Q: The target is a MoaD/ThiS family protein from a Nitrososphaeria archaeon: MVKVTVKAFATIREAIGEFGKISLEFPEQVTVKNLIEVLSKNFGEKFNSEVLDDNGLPKKTIKIFVNGRDIEFLDGLSTNLKDGDEVSLIPPIAGG

The starting nanobody, numbered sequentially along its chain, is: QVQLQESGGGSVQAGGSLKLSCAASGRLDDDYNMGWFRQAPGQDREFVATISWYGIRAYADSVKGRFTISRDNAKNTGYLQMNSLKPEDTAVYYCAAISTGDRRRRRYEYYWGQGTQVTVSS

Here is the predicted structure of the unmutated complex.
């Protein structure tokens, strides 16, 4: 059992709920990509338009952090999530 | 085509427990997610919990640790165990089934139950 907390900010927060905080429980080890797919199905078009490109991958302008570390310095979307991990989804700042 | 029937709602005092059930019937051609949403008077419908076909669970922060979602795929039935209930949990609870209509375009189809009232008094 892997328990992950997701924190969404700004327009992504609006897409998933007023508080932007979701707890997920996975029966087995998962990646950041798997987590994004779950959110996509659960929150539908609002989430998808804010976070995903036309190919269903996260937009390059969206920042994804695991425990405060940008996944670009980890294994990207293939980064494995551990029990207690916190994943942050941060949309672009103006000018991006 | 898809029908959802909720049961298990009712009135309890704060600190009490209820278990909601949702039986799905009809043509469900894909591995679908089941979920619970709720709507209090004067508010928008809000996410409570979902469970995927493969057992992936998601919870709103306000219910984490108090609510447990589960499902029995053989019976096409989902359950929401609600413990440590608070007056702010008072709402109509709607069961949802979420299927992927067009996986390439991320077009999801939502099927809704009629709702079951949950009332928590202090």
């Amino acid at each position: 059992m892997v328990k992950v907390t997701v924190k969404a900010f700004a327009t992504i927060r609006e897409a998933i709920g007023e508080f932007g905080k979701i707890s997920l429980e996975f029966p087995e080890q998962v990646t950041v990509k798997n987590l994004i797919e779950v959110l996509s199905k659960n929150f539908g078009e609002k989430f998808n338009s804010e976070v995903l490109d036309d190919n269903g991958l996260p937009k390059k302008t969206i920042k994804i952090f695991v425990n405060g570390r940008d996944i670009e310095f980890l294994d990207g979307l293939s980064t494995n999530l551990k029990d207690g991990d916190e994943v942050s989804l941060i949309p672009p700042i103006a000018g991006g | 085509q898809v029908q959802l029937q909720e049961s298990g709602g009712g009135s309890v005092q704060a600190g009490g427990s209820l278990k909601l059930s949702c039986a799905a019937s009809g043509r469900l051609d894909d591995d679908y997610n089941m979920g619970w949403f709720r709507q209090a008077p004067g508010q928008d419908r809000e996410f409570v919990a979902t469970i995927s076909w493969y057992g992936i669970r998601a919870y709103a922060d306000s219910v984490k640790g108090r609510f447990t979602i589960s499902r029995d795929n053989a019976k096409n039935t989902g359950y929401l165990q609600m413990n440590s209930l608070k007056p702010e949990d008072t709402a109509v609870y709607y069961c949802a089934a979420i299927s992927t209509g067009d996986r390439r375009r991320r077009r999801y189809e939502y099927y809704w139950g009629q709702g079951t009232q949950v009332t928590v008094s202090s």

A: The structures and binding effects described here, however plausible, are predictions rather than measurements.

Q: Is binding preserved, improved, or reduced following the binder substitutions D30E and R106M?

A: Improved, in the prediction, and both carry forward. In CDR3, R106 only grazes target S40, N48, L52 and G56, whereas M106 rests against G56. Position 30, in CDR1, has no stable contact either way. Binder D31 gains a salt bridge to target K41, while binder T100 loses its hydrogen bond to that lysine. Neither substitution can be credited alone.

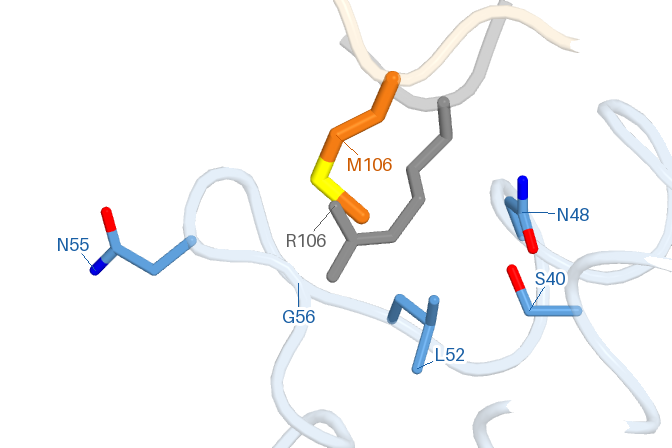
R106M near target S40, N48, L52 and G56, with the old side chain gray, the new one orange and target residues blue. Dashes in these pictures mark polar contacts in a single prediction; some don't hold up in repeat predictions, and the text doesn't count them.

Q: Does I56V sacrifice binding strength?

A: No, predicted strength is preserved. Both side chains at this CDR2 position lie against target F26 and V38, so the smaller valine appears sufficient for that hydrophobic patch. Binder Y59 stops packing against target E25. With no clear gain, the best design so far stands.

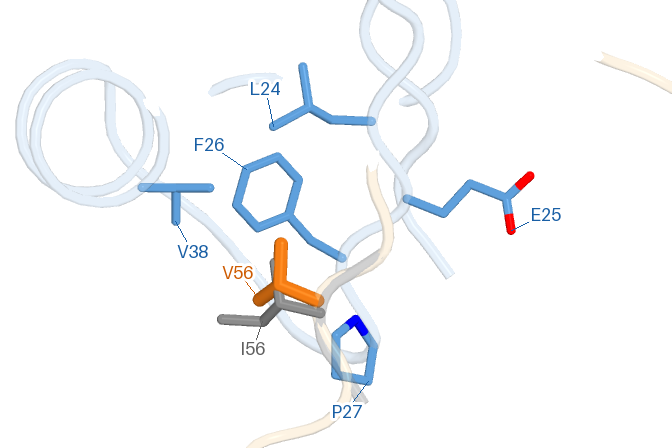
I56V beside target L24, E25, F26, P27 and V38.

Q: Is binding diminished in the I98V variant?

A: Yes, predicted binding is greatly diminished. I98 in CDR3 sits against target K41, and with valine no reliable bound arrangement emerges. The missing methyl group may be needed to meet the lysine's hydrocarbon stem, though there are no new contacts to confirm this. I98 stays.

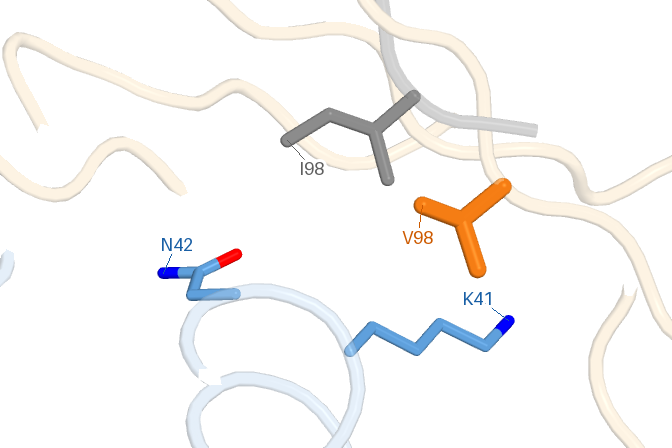
I98V with target K41 and N42.

Q: Would D31S leave the nanobody binding any differently from the best design so far?

A: Yes, it is expected to bind more weakly. Serine keeps this CDR1 position's backbone hydrogen bond to target K41 but cannot form aspartate's salt bridge. That loss seems to outweigh binder T100 regaining its hydrogen bond to the lysine and binder M106 reaching target L52. D31 is retained.

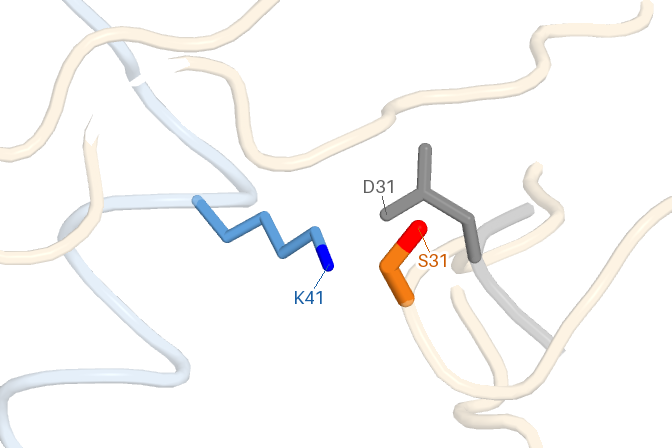
D31S with target K41.

Q: Determine whether binding rises after I98Y.

A: No, computed binding falls steeply. Isoleucine's contact with target K41 gives way to a complex that cannot be placed with confidence. Since both smaller valine and bulkier tyrosine fare badly, the site probably demands a close fit, and isoleucine remains.

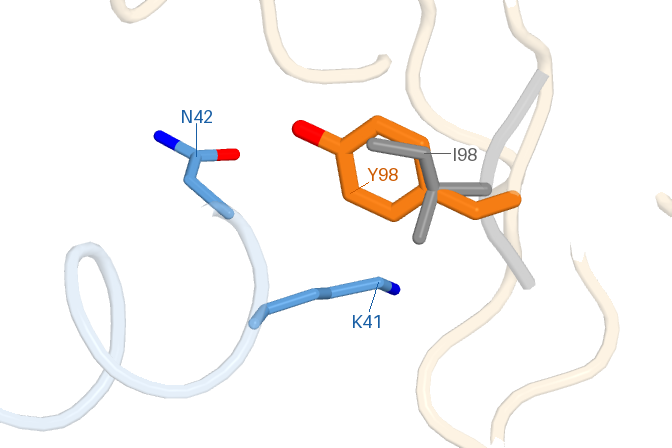
I98Y laid onto the earlier design's pose, with target K41 and N42.

Q: Imagine a variant differing from the best design so far only by N33T and I56V. How would its affinity compare?

A: Its predicted affinity is higher, and both substitutions are kept. In CDR1, T33 still leans on target K41 but lacks asparagine's hydrogen bond to target N42. V56 still covers target F26 and V38. Binder D31 loses its salt bridge, and binder Y59 its packing against target E25. I56V alone is neutral, which points to N33T, by itself or together with valine, although these contact losses do not explain a gain.

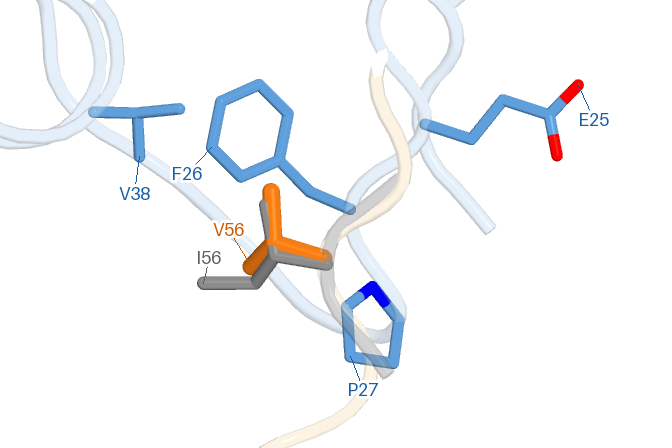
I56V with target E25, F26, P27 and V38.

Q: Is binding preserved, improved, or reduced following W53Y?

A: Preserved, as modelled. Neither aromatic ring at this CDR2 position makes lasting contact with the target, which fits the lack of effect. W53 stays.

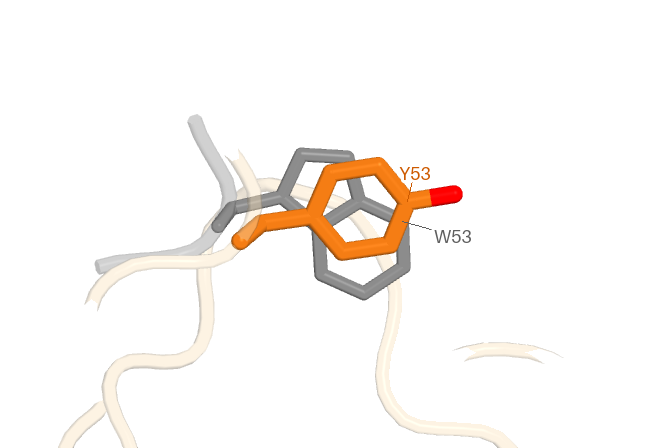
W53Y, with no target residue near enough to draw.

Q: Does G101I sacrifice binding strength?

A: No, predicted strength improves, and I101 is adopted. Neither residue at this CDR3 position steadily touches the target. Elsewhere, binder F47 gains packing against target N42, and binder M106 against target S40. Binder A58 loses its contact with target L24, and binder D61 a salt bridge to target K21. Replacing flexible glycine may restrict the loop to a more useful shape.

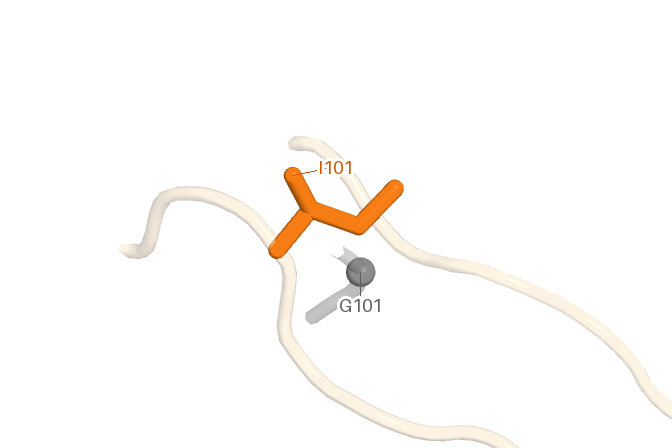
G101I, with no target residue within drawing range.

Q: Is binding diminished in the Y32F variant?

A: No, it is predicted to be undiminished. Y32 in CDR1 has no persistent contact, and phenylalanine merely brushes target K41. The hydroxyl seems to matter little, and the substitution is not carried forward.

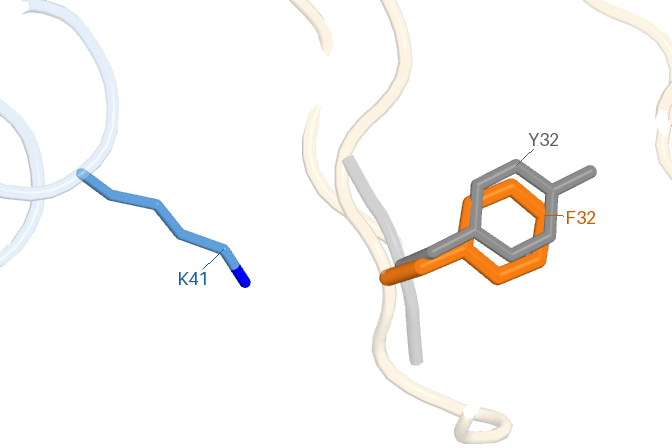
Y32F near target K41.

Q: Would R105N with Y108Q make the nanobody bind any differently?

A: Yes, far more weakly in the prediction, so both are dropped. In CDR3, Y108 lies against target S40 and K41, while glutamine keeps only K41. N105 loses arginine's faint touch on target D54. Binder T33 and D61 lose hydrogen bonds to target K41 and K21, respectively, and binder F47 leaves target N42, although binder Y110 gains a bond to that residue's backbone. Losing the broad ring is a plausible cause, but the two effects cannot be separated.

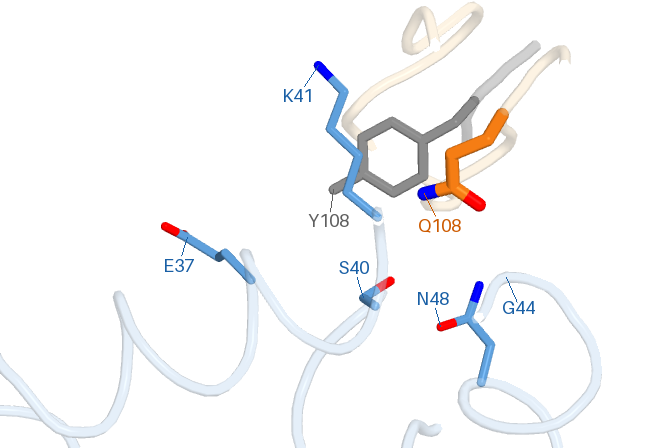
Y108Q with target E37, S40, K41, G44 and N48.

Q: Determine whether binding rises after R107T.

A: No, computed binding stays flat. Neither residue at this CDR3 position holds a target contact, suggesting that its positive charge contributes little. The best design so far is unchanged.

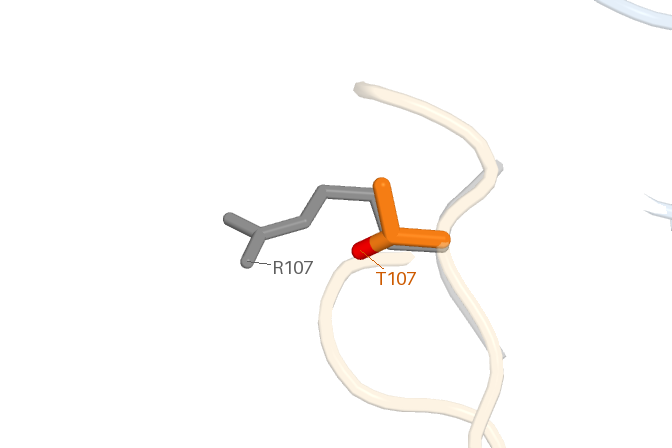
R107T, with no target residue close enough to show.

Q: Imagine changing the best design so far only by S99Q. How would its affinity compare?

A: Predicted affinity is higher, and Q99 carries forward. Neither serine nor glutamine here in CDR3 engages the target consistently, and binder Y110 loses a hydrogen bond to the backbone of target G44. The contacts leave this gain unexplained.

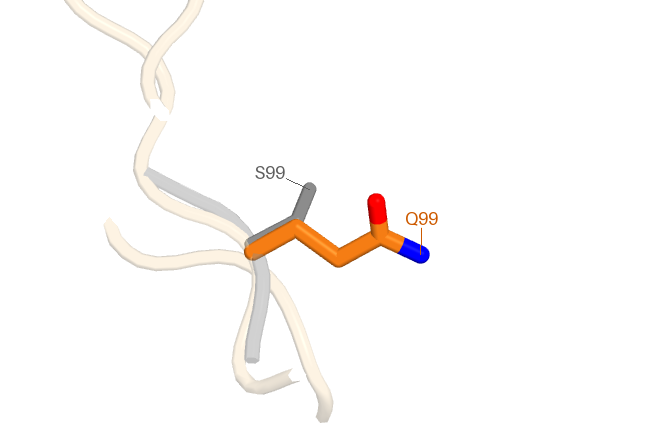
S99Q, with no target residue near enough to appear.

Q: Is binding preserved, improved, or reduced following V56M?

A: Sharply reduced, by prediction, so V56 stays. Valine now contacts target F26, while methionine reaches both F26 and V38. Isoleucine also touches both without penalty, so the extra contact is unlikely to be the problem. The site may prefer a compact, beta-branched side chain to a long, flexible one.

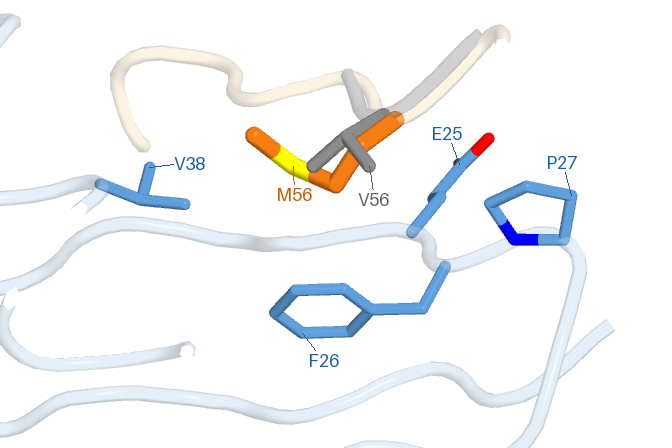
V56M beside target E25, F26, P27 and V38.

Q: Does G55S sacrifice binding strength?

A: No, modelled strength is preserved. Both residues at this CDR2 position only skim target E25 and P27, so serine seems to fit without adding anything. G55 remains.

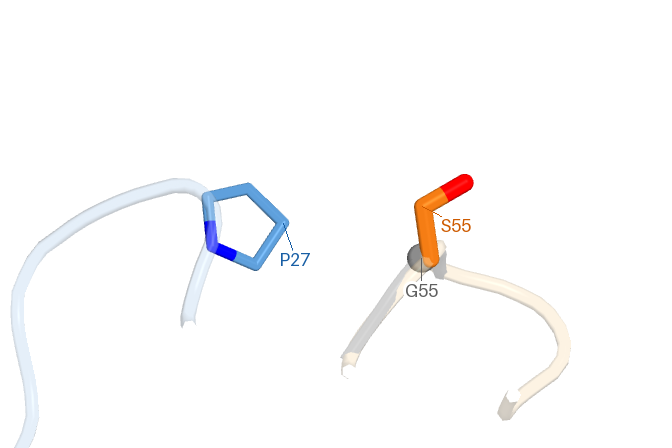
G55S with target P27.

Q: Is binding diminished in the variant with R57Y and Y59F?

A: Yes, predicted binding is greatly diminished, and neither is kept. These CDR2 positions retain their backbone hydrogen bonds, 57 with target E25 and 59 with target S23, and Y57 adds packing against E25. The contacts do not account for the drop, which might reflect the loss of arginine's charge or of the Y59 hydroxyl.

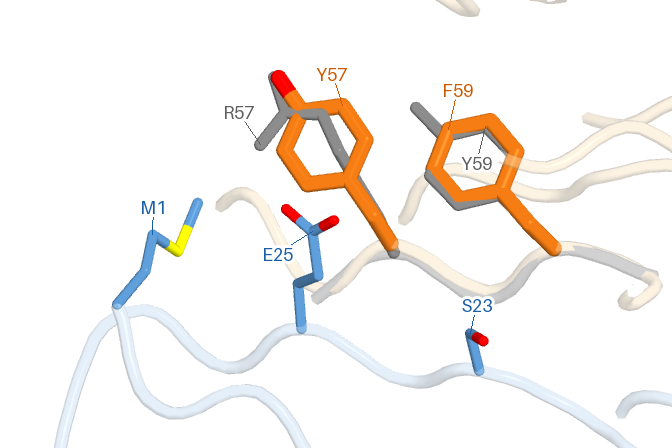
R57Y and Y59F with target M1, S23 and E25.

Q: Would Y108E with Y110I leave the nanobody binding any differently?

A: Yes, it is expected to bind much more weakly, so both CDR3 tyrosines stay. E108 keeps contact with target K41 but loses target S40, and I110 lacks tyrosine's hydrogen bond to the K41 backbone. Binder D31, I98 and T100 gain hydrogen bonds to that lysine, but binder T33 loses its own, and binder F47 parts from target N42. The rings may help seat the binder on this helix, though neither substitution is isolated.

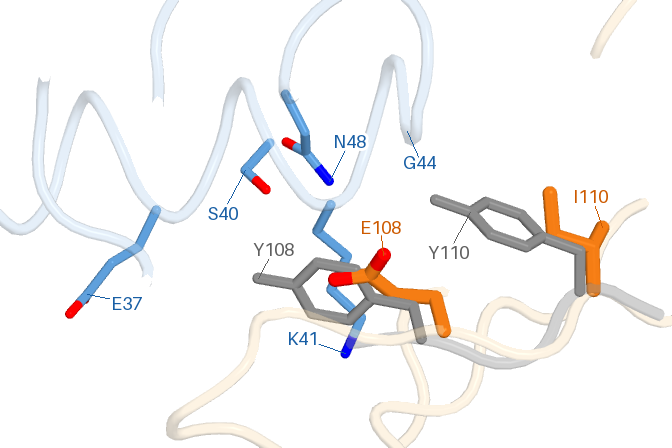
Y108E and Y110I with target E37, S40, K41, G44 and N48.

Q: Determine whether binding rises after R57Y alone.

A: No, computed binding falls steeply, and R57 stays. The backbone bond to target E25 again survives, with added packing from the ring. R57Y is therefore enough for a large predicted loss without Y59F. Arginine's positive charge may suit the acidic E25 even without a steady salt bridge.

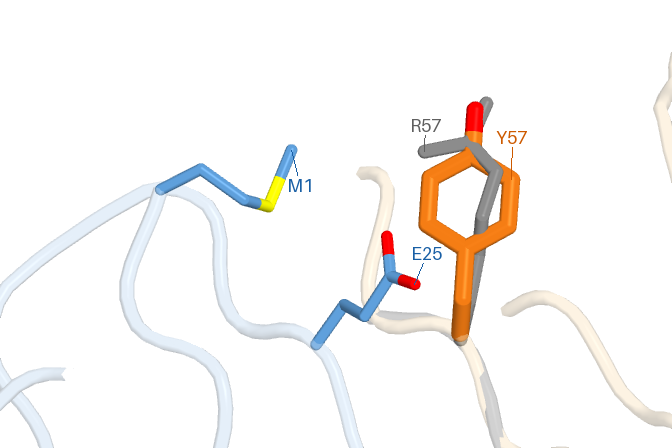
R57Y with target M1 and E25.

Q: Which design is best overall?

A: The one carrying D30E, N33T, I56V, S99Q, G101I and R106M, which has a confidently modelled interface and is predicted to bind far better than the start: QVQLQESGGGSVQAGGSLKLSCAASGRLDEDYTMGWFRQAPGQDREFVATISWYGVRAYADSVKGRFTISRDNAKNTGYLQMNSLKPEDTAVYYCAAIQTIDRRRMRYEYYWGQGTQVTVSS

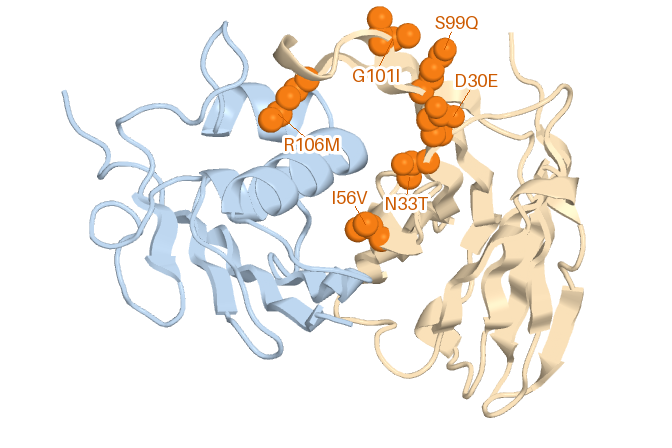
The whole final complex, with the target pale blue, the binder pale orange and side chains that differ from the start as orange spheres.

Q: What does this target want from a binder?

A: The predictions favor a grip on two surfaces. Along a target strand, binder R57, Y59 and D61 pair backbone to backbone with E25, S23 and K21. Side chains still matter there: arginine is favored over tyrosine at 57, and valine or isoleucine over methionine at 56, against target F26.

On the target helix, K41 is surrounded by binder T33, I98, Y108 and Y110, with a preference for small threonine at 33, isoleucine at 98 and probably both tyrosines. Binder T50 hydrogen-bonds to target N42, and the aromatic binder F47 spans target I22, N42 and F43. Binder M106 offers a hydrophobic side chain to target I36, E37, S40 and L52, while binder R103 forms a salt bridge with E37. Aspartate is favored over serine at binder position 31, though its salt bridge does not persist.

The predictions also favor Q99 and I101 in CDR3, possibly for loop shape. They argue against shrinking or enlarging I98, replacing both tyrosines at 108 and 110, or assuming that an added contact makes a better design.